Interviewer: A helix at this site carries an aspartate flanked by a glutamate and a tyrosine. It belongs to our target, an Activator of Hsp90 ATPase homologue 1/2-like C-terminal domain-containing protein from Acinetobacter.

The target sequence is: MMEHLRFSVCIDASPEKIWKILWSADTYTEWTKFFTEGSKIQSDWTVGGRTLFIDSHGDGLIATILVYLPNCSVIFQYQGLLQDGVEDLTSPEVQQWQGLLEQYSLEEVDGKTILSVELETTEDYKYMMEQAFEQGLQRVRELAEQ

The starting minibinder, 94 residues long, is: SQVFLDFLEDVARLLEEHGIRSYDEAHAFVKSNPAYMREFGIDFLRKFKEADPERYEARFEGEEPDEITPTSPAYRYMLRMFKAFAQFILVQQQ

Predicted structure:
Amino acid sequence: MMEHLRFSVCIDASPEKIWKILWSADTYTEWTKFFTEGSKIQSDWTVGGRTLFIDSHGDGLIATILVYLPNCSVIFQYQGLLQDGVEDLTSPEVQQWQGLLEQYSLEEVDGKTILSVELETTEDYKYMMEQAFEQGLQRVRELAEQ
Amino acid sequence: SQVFLDFLEDVARLLEEHGIRSYDEAHAFVKSNPAYMREFGIDFLRKFKEADPERYEARFEGEEPDEITPTSPAYRYMLRMFKAFAQFILVQQQ
Repeated sequence: MMEHLRFSVCIDASPEKIWKILWSADTYTEWTKFFTEGSKIQSDWTVGGRTLFIDSHGDGLIATILVYLPNCSVIFQYQGLLQDGVEDLTSPEVQQWQGLLEQYSLEEVDGKTILSVELETTEDYKYMMEQAFEQGLQRVRELAEQ
Repeated sequence: SQVFLDFLEDVARLLEEHGIRSYDEAHAFVKSNPAYMREFGIDFLRKFKEADPERYEARFEGEEPDEITPTSPAYRYMLRMFKAFAQFILVQQQ
């Protein structure tokens, strides 16, 4: 069974500033540390392109981008795993969650910005993802409001 | 389910027993202790298979937990879960 997770936070900052915090190398690692220490994103930032969500040892997730609207929205679609230098796009395990989405959106409301994140995950990661996003999005707000 | 909460507790106990205090140390422990990690993983995989045999079959094609090797999908999954749970535990201790 897939678990659908939704998070939102209201931030007193522009969408442009929040977007930069989300996806710039140093601030990305800072807000995502609640998932994995030293995490990185490597992306060509193109629709149909390649995105890697990787830890400090090069292991992680492979995704593509379905929607890319800078300062507004991005939707990632999961493709598979990268583990010990090996890509897995086809195993029965990967097929259980391949194609699931992770969506970020920014909406200006009354001079502030609502950052919303939606994703689907499997039961085994649900609790960890809930805690990590809760803490990570608060960190994004802290960075954006300083 | 309860099997993943039990695994979280087992990972926490492993970290405490071996003095592991960072993700880098957890990663190094896995690399340095393959026989230990295999036995640790067999216990979890047995519990997973007993708790949800249909999901275990779908993910791992019914691979017997006590027959896992370093390239087994079930073993590689267990290692990913271990590292994810270890990181989560260590972050919460900050």

How do they meet?

Designer: All structures and binding effects here are computed, not measured. That aspartate is the target's Asp124, contacted by the binder's Phe4, Arg59, Tyr77 and Met81. Binder helix 5 supplies much of the interface, while helix 2 lies against the target's Asp55 and His57. This design is our first baseline.

Interviewer: Does R80L make the binder stickier?

Designer: No, it is predicted to be far less sticky. Arg80, on binder helix 5, rests against the target's Leu81 and Gln83, hydrogen-bonds to Gln83 and forms a salt bridge with Glu93. Leucine can make neither polar interaction and only grazes the surface. Binder Arg76 also loses its hydrogen bonds to Gln83.

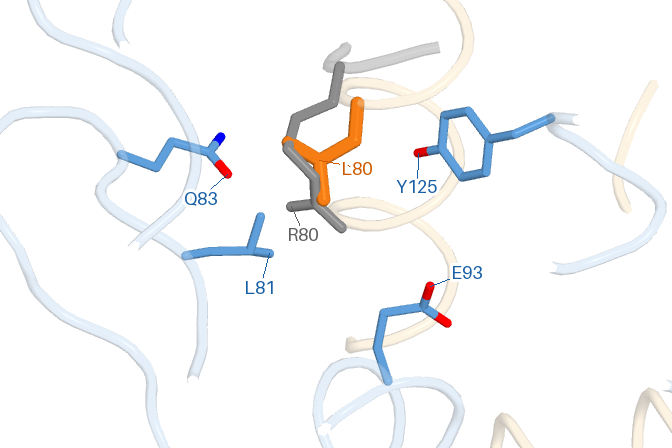
R80L beside target Leu81, Gln83, Glu93 and Tyr125, with the old side chain gray, the new one orange and target residues blue. The close-ups each come from a single predicted structure, whose polar contacts are dashed; only those that persist from model to model count as bonds in the text.

Interviewer: How does Y77F look for binding?

Designer: Poor; predicted binding deteriorates. The ring, on binder helix 5, still lies against the target's Glu93, but without its hydroxyl it cannot hydrogen-bond to Asp124. That bond probably matters, since a new salt bridge from binder Arg55 to Asp124 does not compensate.

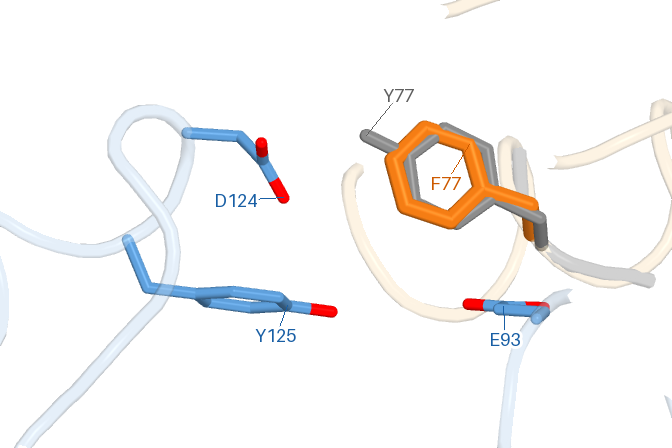
Y77F near target Glu93, Asp124 and Tyr125.

Interviewer: What happens when the binder carries R80E?

Designer: Binding is expected to deteriorate sharply. Glutamate keeps a hydrogen bond to the target's Gln83, but loses the Leu81 contact and the Glu93 salt bridge. A negative charge presumably suits this acidic neighborhood badly.

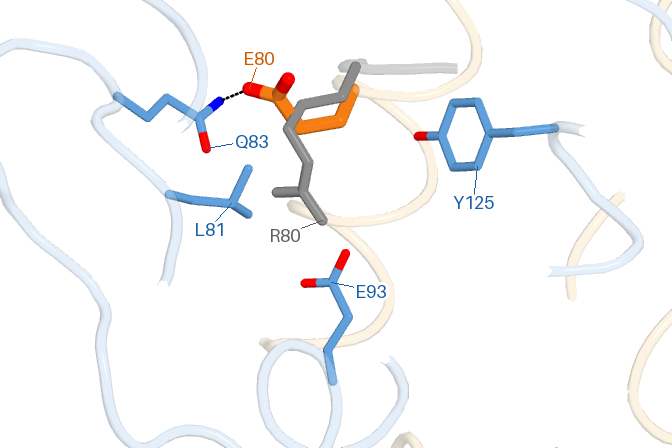
R80E with target Leu81, Gln83, Glu93 and Tyr125.

Interviewer: Does the F4K candidate bind more tightly or more loosely than the baseline?

Designer: More loosely, by prediction. Phe4, on binder helix 1, leans on the target's Asp124. Lysine keeps that contact, adding a salt bridge there and a hydrogen bond to the Glu123 backbone, while binder Ser1 loses its bond to Glu123. Charged groups must shed water to pair, so the new bonds may not repay the loss of the ring.

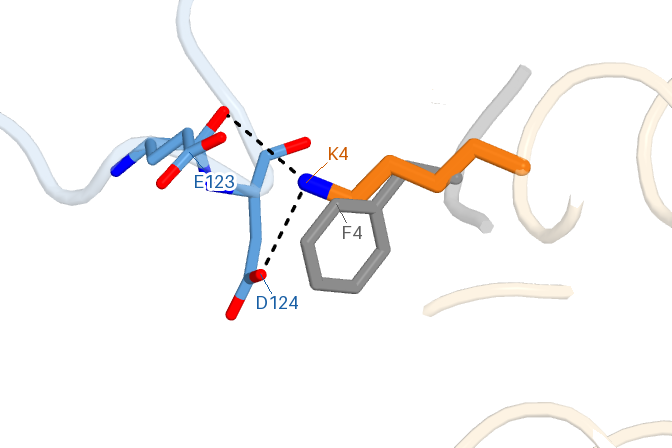
F4K beside target Glu123 and Asp124.

Interviewer: Is the binder stickier with R80N?

Designer: No, far less sticky in the model. Asparagine retains only a hydrogen bond to the target's Gln83. Like leucine and glutamate, it gives up the bridge to target Glu93 and loosens binder Arg76's hold on Gln83. I infer that this position needs arginine's combination of reach and positive charge.

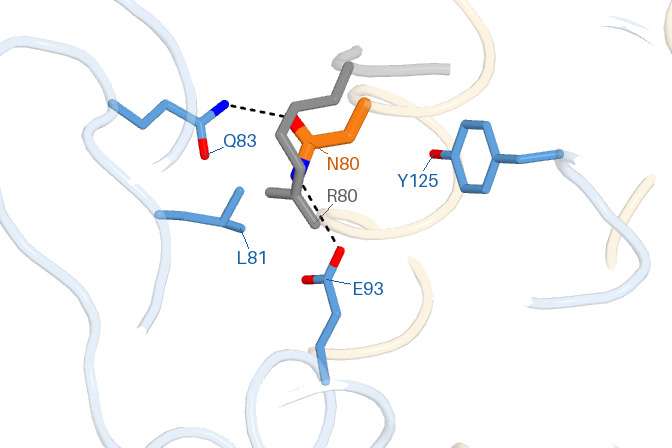
R80N among target Leu81, Gln83, Glu93 and Tyr125.

Interviewer: How does A58R look?

Designer: Unfavorable; computed binding weakens. On binder helix 4, alanine and arginine alike merely brush the target's Pro92 and Gln96, so the contacts do not explain the decline.

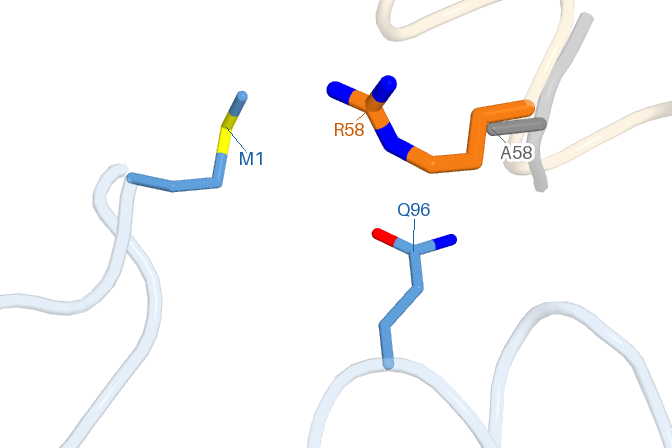
A58R with target Met1 and Gln96.

Interviewer: What happens to binding with A58N+P73K?

Designer: It is predicted to deteriorate. Binder position 58 stays marginal, and position 73, on helix 5, trades a faint contact with the target's Glu93 for one with Pro92. Binder Arg59 gains a hydrogen bond to target Gln96, but binder Tyr77 comes off Glu93. That loss may contribute, though neither mutation can be blamed alone.

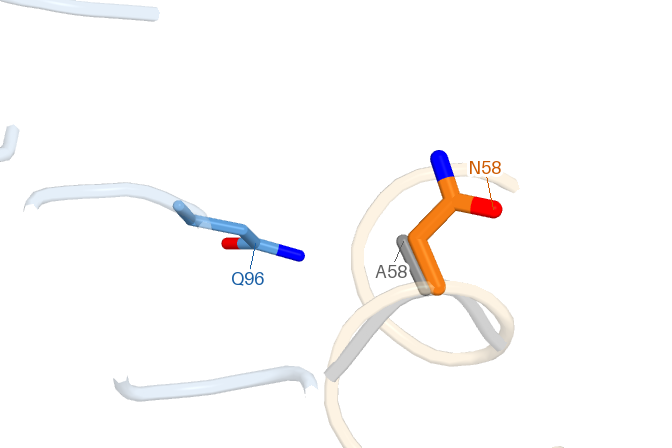
A58N near target Gln96.

Interviewer: Does F4Q+H27S bind more tightly or more loosely?

Designer: More loosely, according to the model. Binder Gln4 hydrogen-bonds to the backbone of the target's Asp124, replacing the ring's packing, and binder Ser1 again lets go of target Glu123. On binder helix 2, the smaller Ser27 still touches target His57. The result resembles F4K, but either mutation could be responsible.

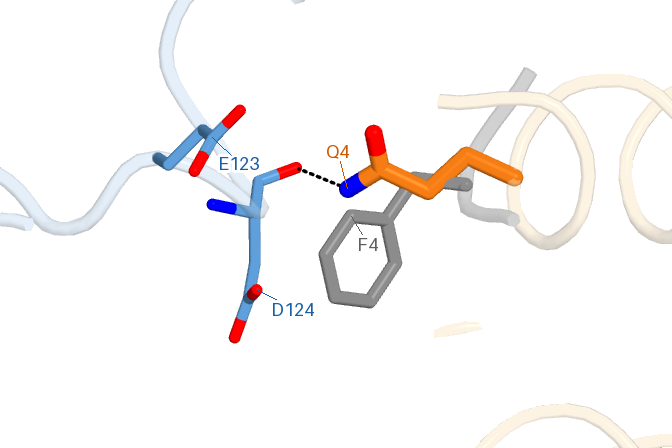
F4Q beside target Glu123 and Asp124.

Interviewer: Does F60V+F88R make it stickier?

Designer: No, predicted binding is far weaker. Phe88, on binder helix 5, nestles against the target's Tyr127, Met128 and Gln131. Arginine hydrogen-bonds to target Gln131, Gln135 and the Phe34 backbone, but leaves Tyr127 and Met128, whose greasy surfaces probably prefer a ring. F60V removes a glancing contact with target Glu93 and might also disturb binder helix 4, so the cause is not isolated.

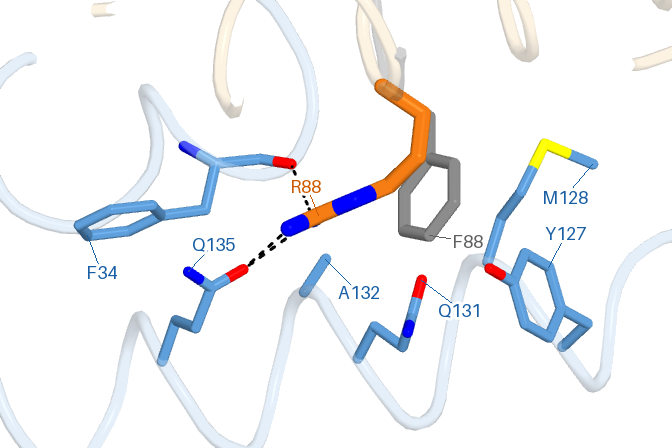
F88R among target Phe34, Tyr127, Met128, Gln131, Ala132 and Gln135.

Interviewer: How does S1D+D24L look for binding?

Designer: Very poor; modelled binding falls steeply. The binder's first residue keeps its backbone hydrogen bond to the target's Glu123, but now sets a negative charge beside it. On binder helix 2, Leu24 abandons aspartate's hydrogen bond to target His57. Repulsion, the missing bond or both could account for this.

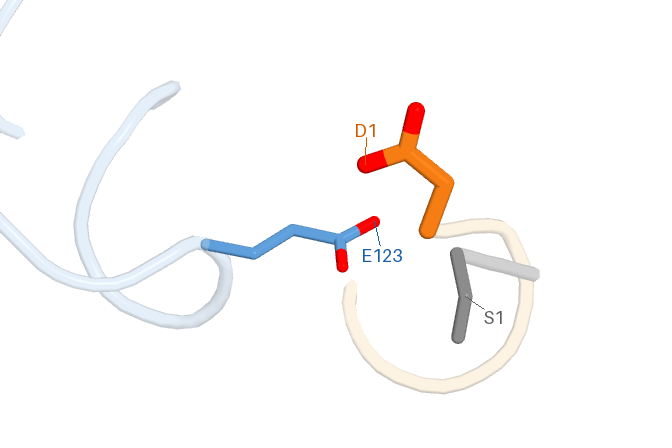
S1D next to target Glu123.

Interviewer: What happens when it carries L79V?

Designer: Binding is predicted to improve, making this candidate the baseline. Either side chain, on binder helix 5, only skims the target's Gln83, so direct contact does not explain it. Elsewhere, binder Lys83 gains a salt bridge to target Asp55, and binder Tyr23 shifts from target His57 to Glu37. The benefit may be indirect.

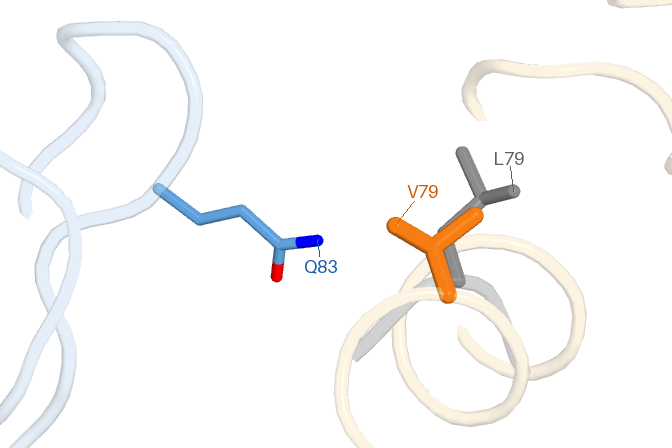
L79V near target Gln83.

Interviewer: Is F4R+R76N tighter or looser than that baseline?

Designer: Far looser, the model predicts. Arg76, on binder helix 5, makes backbone-mediated hydrogen bonds with the target's Gln83 and a salt bridge with Asp84. The short, neutral asparagine still touches and hydrogen-bonds to Gln83, but loses the backbone bonds and the bridge. Binder Arg4 gains a salt bridge to target Asp124, as lysine did without benefit. Both mutations may carry a cost.

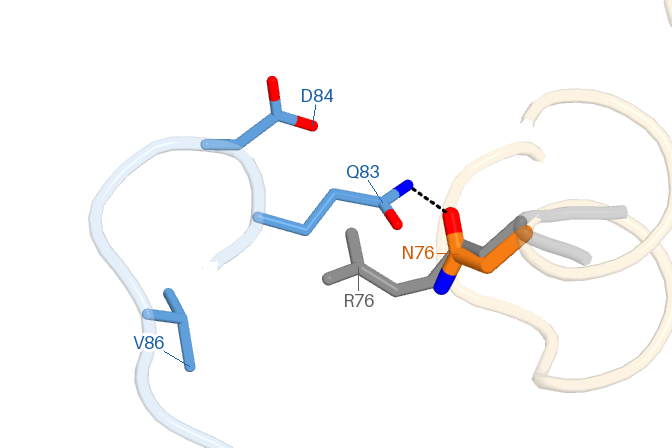
R76N with target Gln83, Asp84 and Val86.

Interviewer: Does S22T+H27R give a stickier binder?

Designer: No, it is expected to be less sticky. Binder loop position 22 has no lasting target contact either way. Binder Arg27 stays against the target's His57 and adds a salt bridge to Asp59, but binder Tyr23 loses its packing against target Thr36, Glu37 and Asp55. That loss plausibly outweighs the new charge pair.

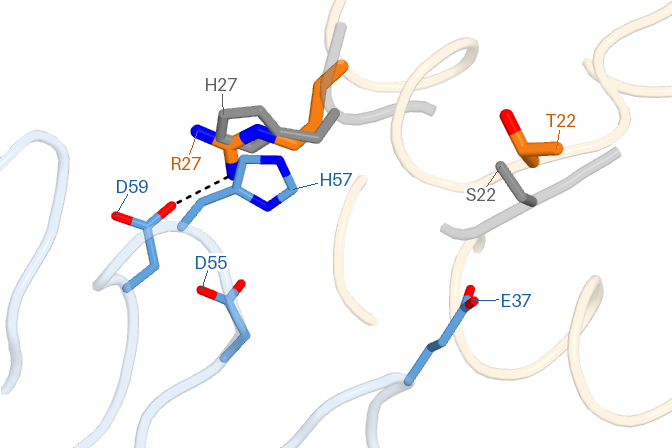
S22T+H27R with target Glu37, Asp55, His57 and Asp59.

Interviewer: How does R59Y+Q87N look?

Designer: Promising: predicted binding improves, and both mutations join the baseline. On binder helix 4, Tyr59 gives up arginine's salt bridge to the target's Asp124, but lies across Gln96 and Asp124 as well as Glu93, and hydrogen-bonds to Thr122 and Asp124. On binder helix 5, Asn87 keeps glutamine's bond to the target backbone at Lys33 and adds others at Phe35 and Glu37. The broad ring and shorter amide may each fit better, but their contributions cannot be separated.

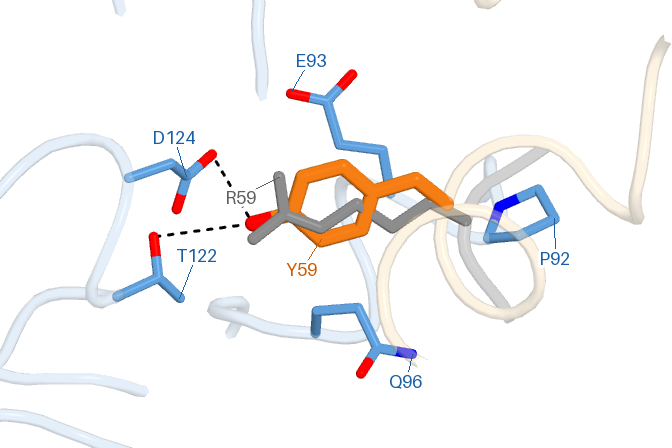
R59Y among target Pro92, Glu93, Gln96, Thr122 and Asp124.

Interviewer: What happens to binding with R76K+F85S?

Designer: It is computed to improve, so both helix 5 mutations carry forward. Binder Lys76 keeps its positive charge, its packing and a backbone hydrogen bond with the target's Gln83, though the Asp84 bridge goes. Binder Ser85 hardly reaches target Met128, where phenylalanine rested. Meanwhile, binder Leu5 and Leu8 settle onto target Tyr127. Perhaps the smaller residue lets helix 1 approach, but no candidate isolates that effect.

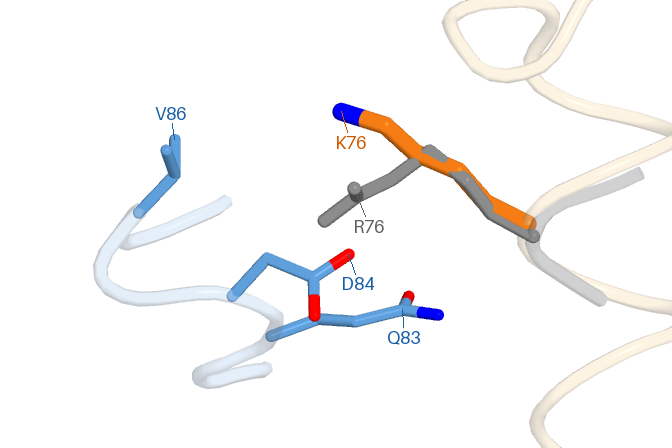
R76K beside target Gln83, Asp84 and Val86.

Interviewer: Does H27S+Y77Q bind more tightly or more loosely?

Designer: More loosely, in the prediction. Binder Ser27 still meets target His57. Binder Gln77 stays against target Glu93 but loses the hydrogen bond to Asp124, and binder Tyr59 stops packing against that aspartate. This echoes Y77F, although H27S may contribute.

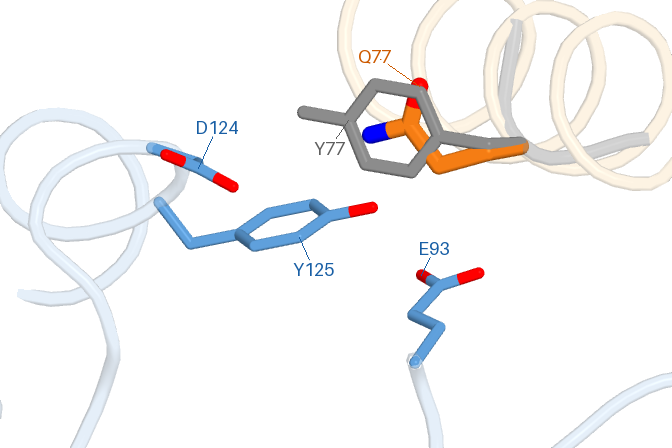
Y77Q near target Glu93, Asp124 and Tyr125.

Interviewer: Which candidate ranks best overall?

Designer: The one carrying R59Y+R76K+L79V+F85S+Q87N. It is predicted to bind far better than the start, with a confidently modelled interface.

Its sequence is: SQVFLDFLEDVARLLEEHGIRSYDEAHAFVKSNPAYMREFGIDFLRKFKEADPERYEAYFEGEEPDEITPTSPAYKYMVRMFKASANFILVQQQ

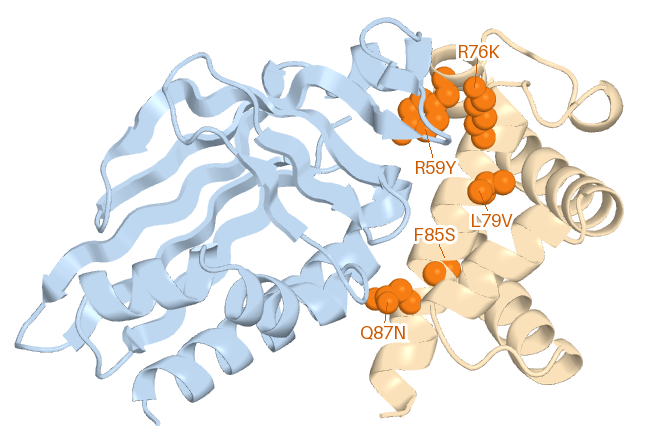
The whole final complex, with the target pale blue, the binder pale orange and side chains that differ from the start as orange spheres.

Interviewer: What does this target want from a binder?

Designer: Most clearly, the predictions favor arginine at binder position 80, spanning the target's Leu81, Gln83 and Glu93. Around target Asp124, they favor binder aromatics: Phe4 for packing, and Tyr77 and probably Tyr59 for hydrogen bonds. Valine is preferred to leucine at binder position 79.

Paired mutations give less certain support to binder Phe88 against target Tyr127 and Met128, binder Asn87 along the target backbone, and binder Tyr23 and Asp24 near target Asp55 and His57. They also suggest a positive side chain at binder position 76 and room for a small one at 85.

The predictions discourage replacing binder Arg80, removing the hydroxyl of binder Tyr77 and, more tentatively, placing an acid at the binder's start beside target Glu123. Although this site is acidic, they do not favor adding a salt bridge at the cost of an aromatic ring's packing.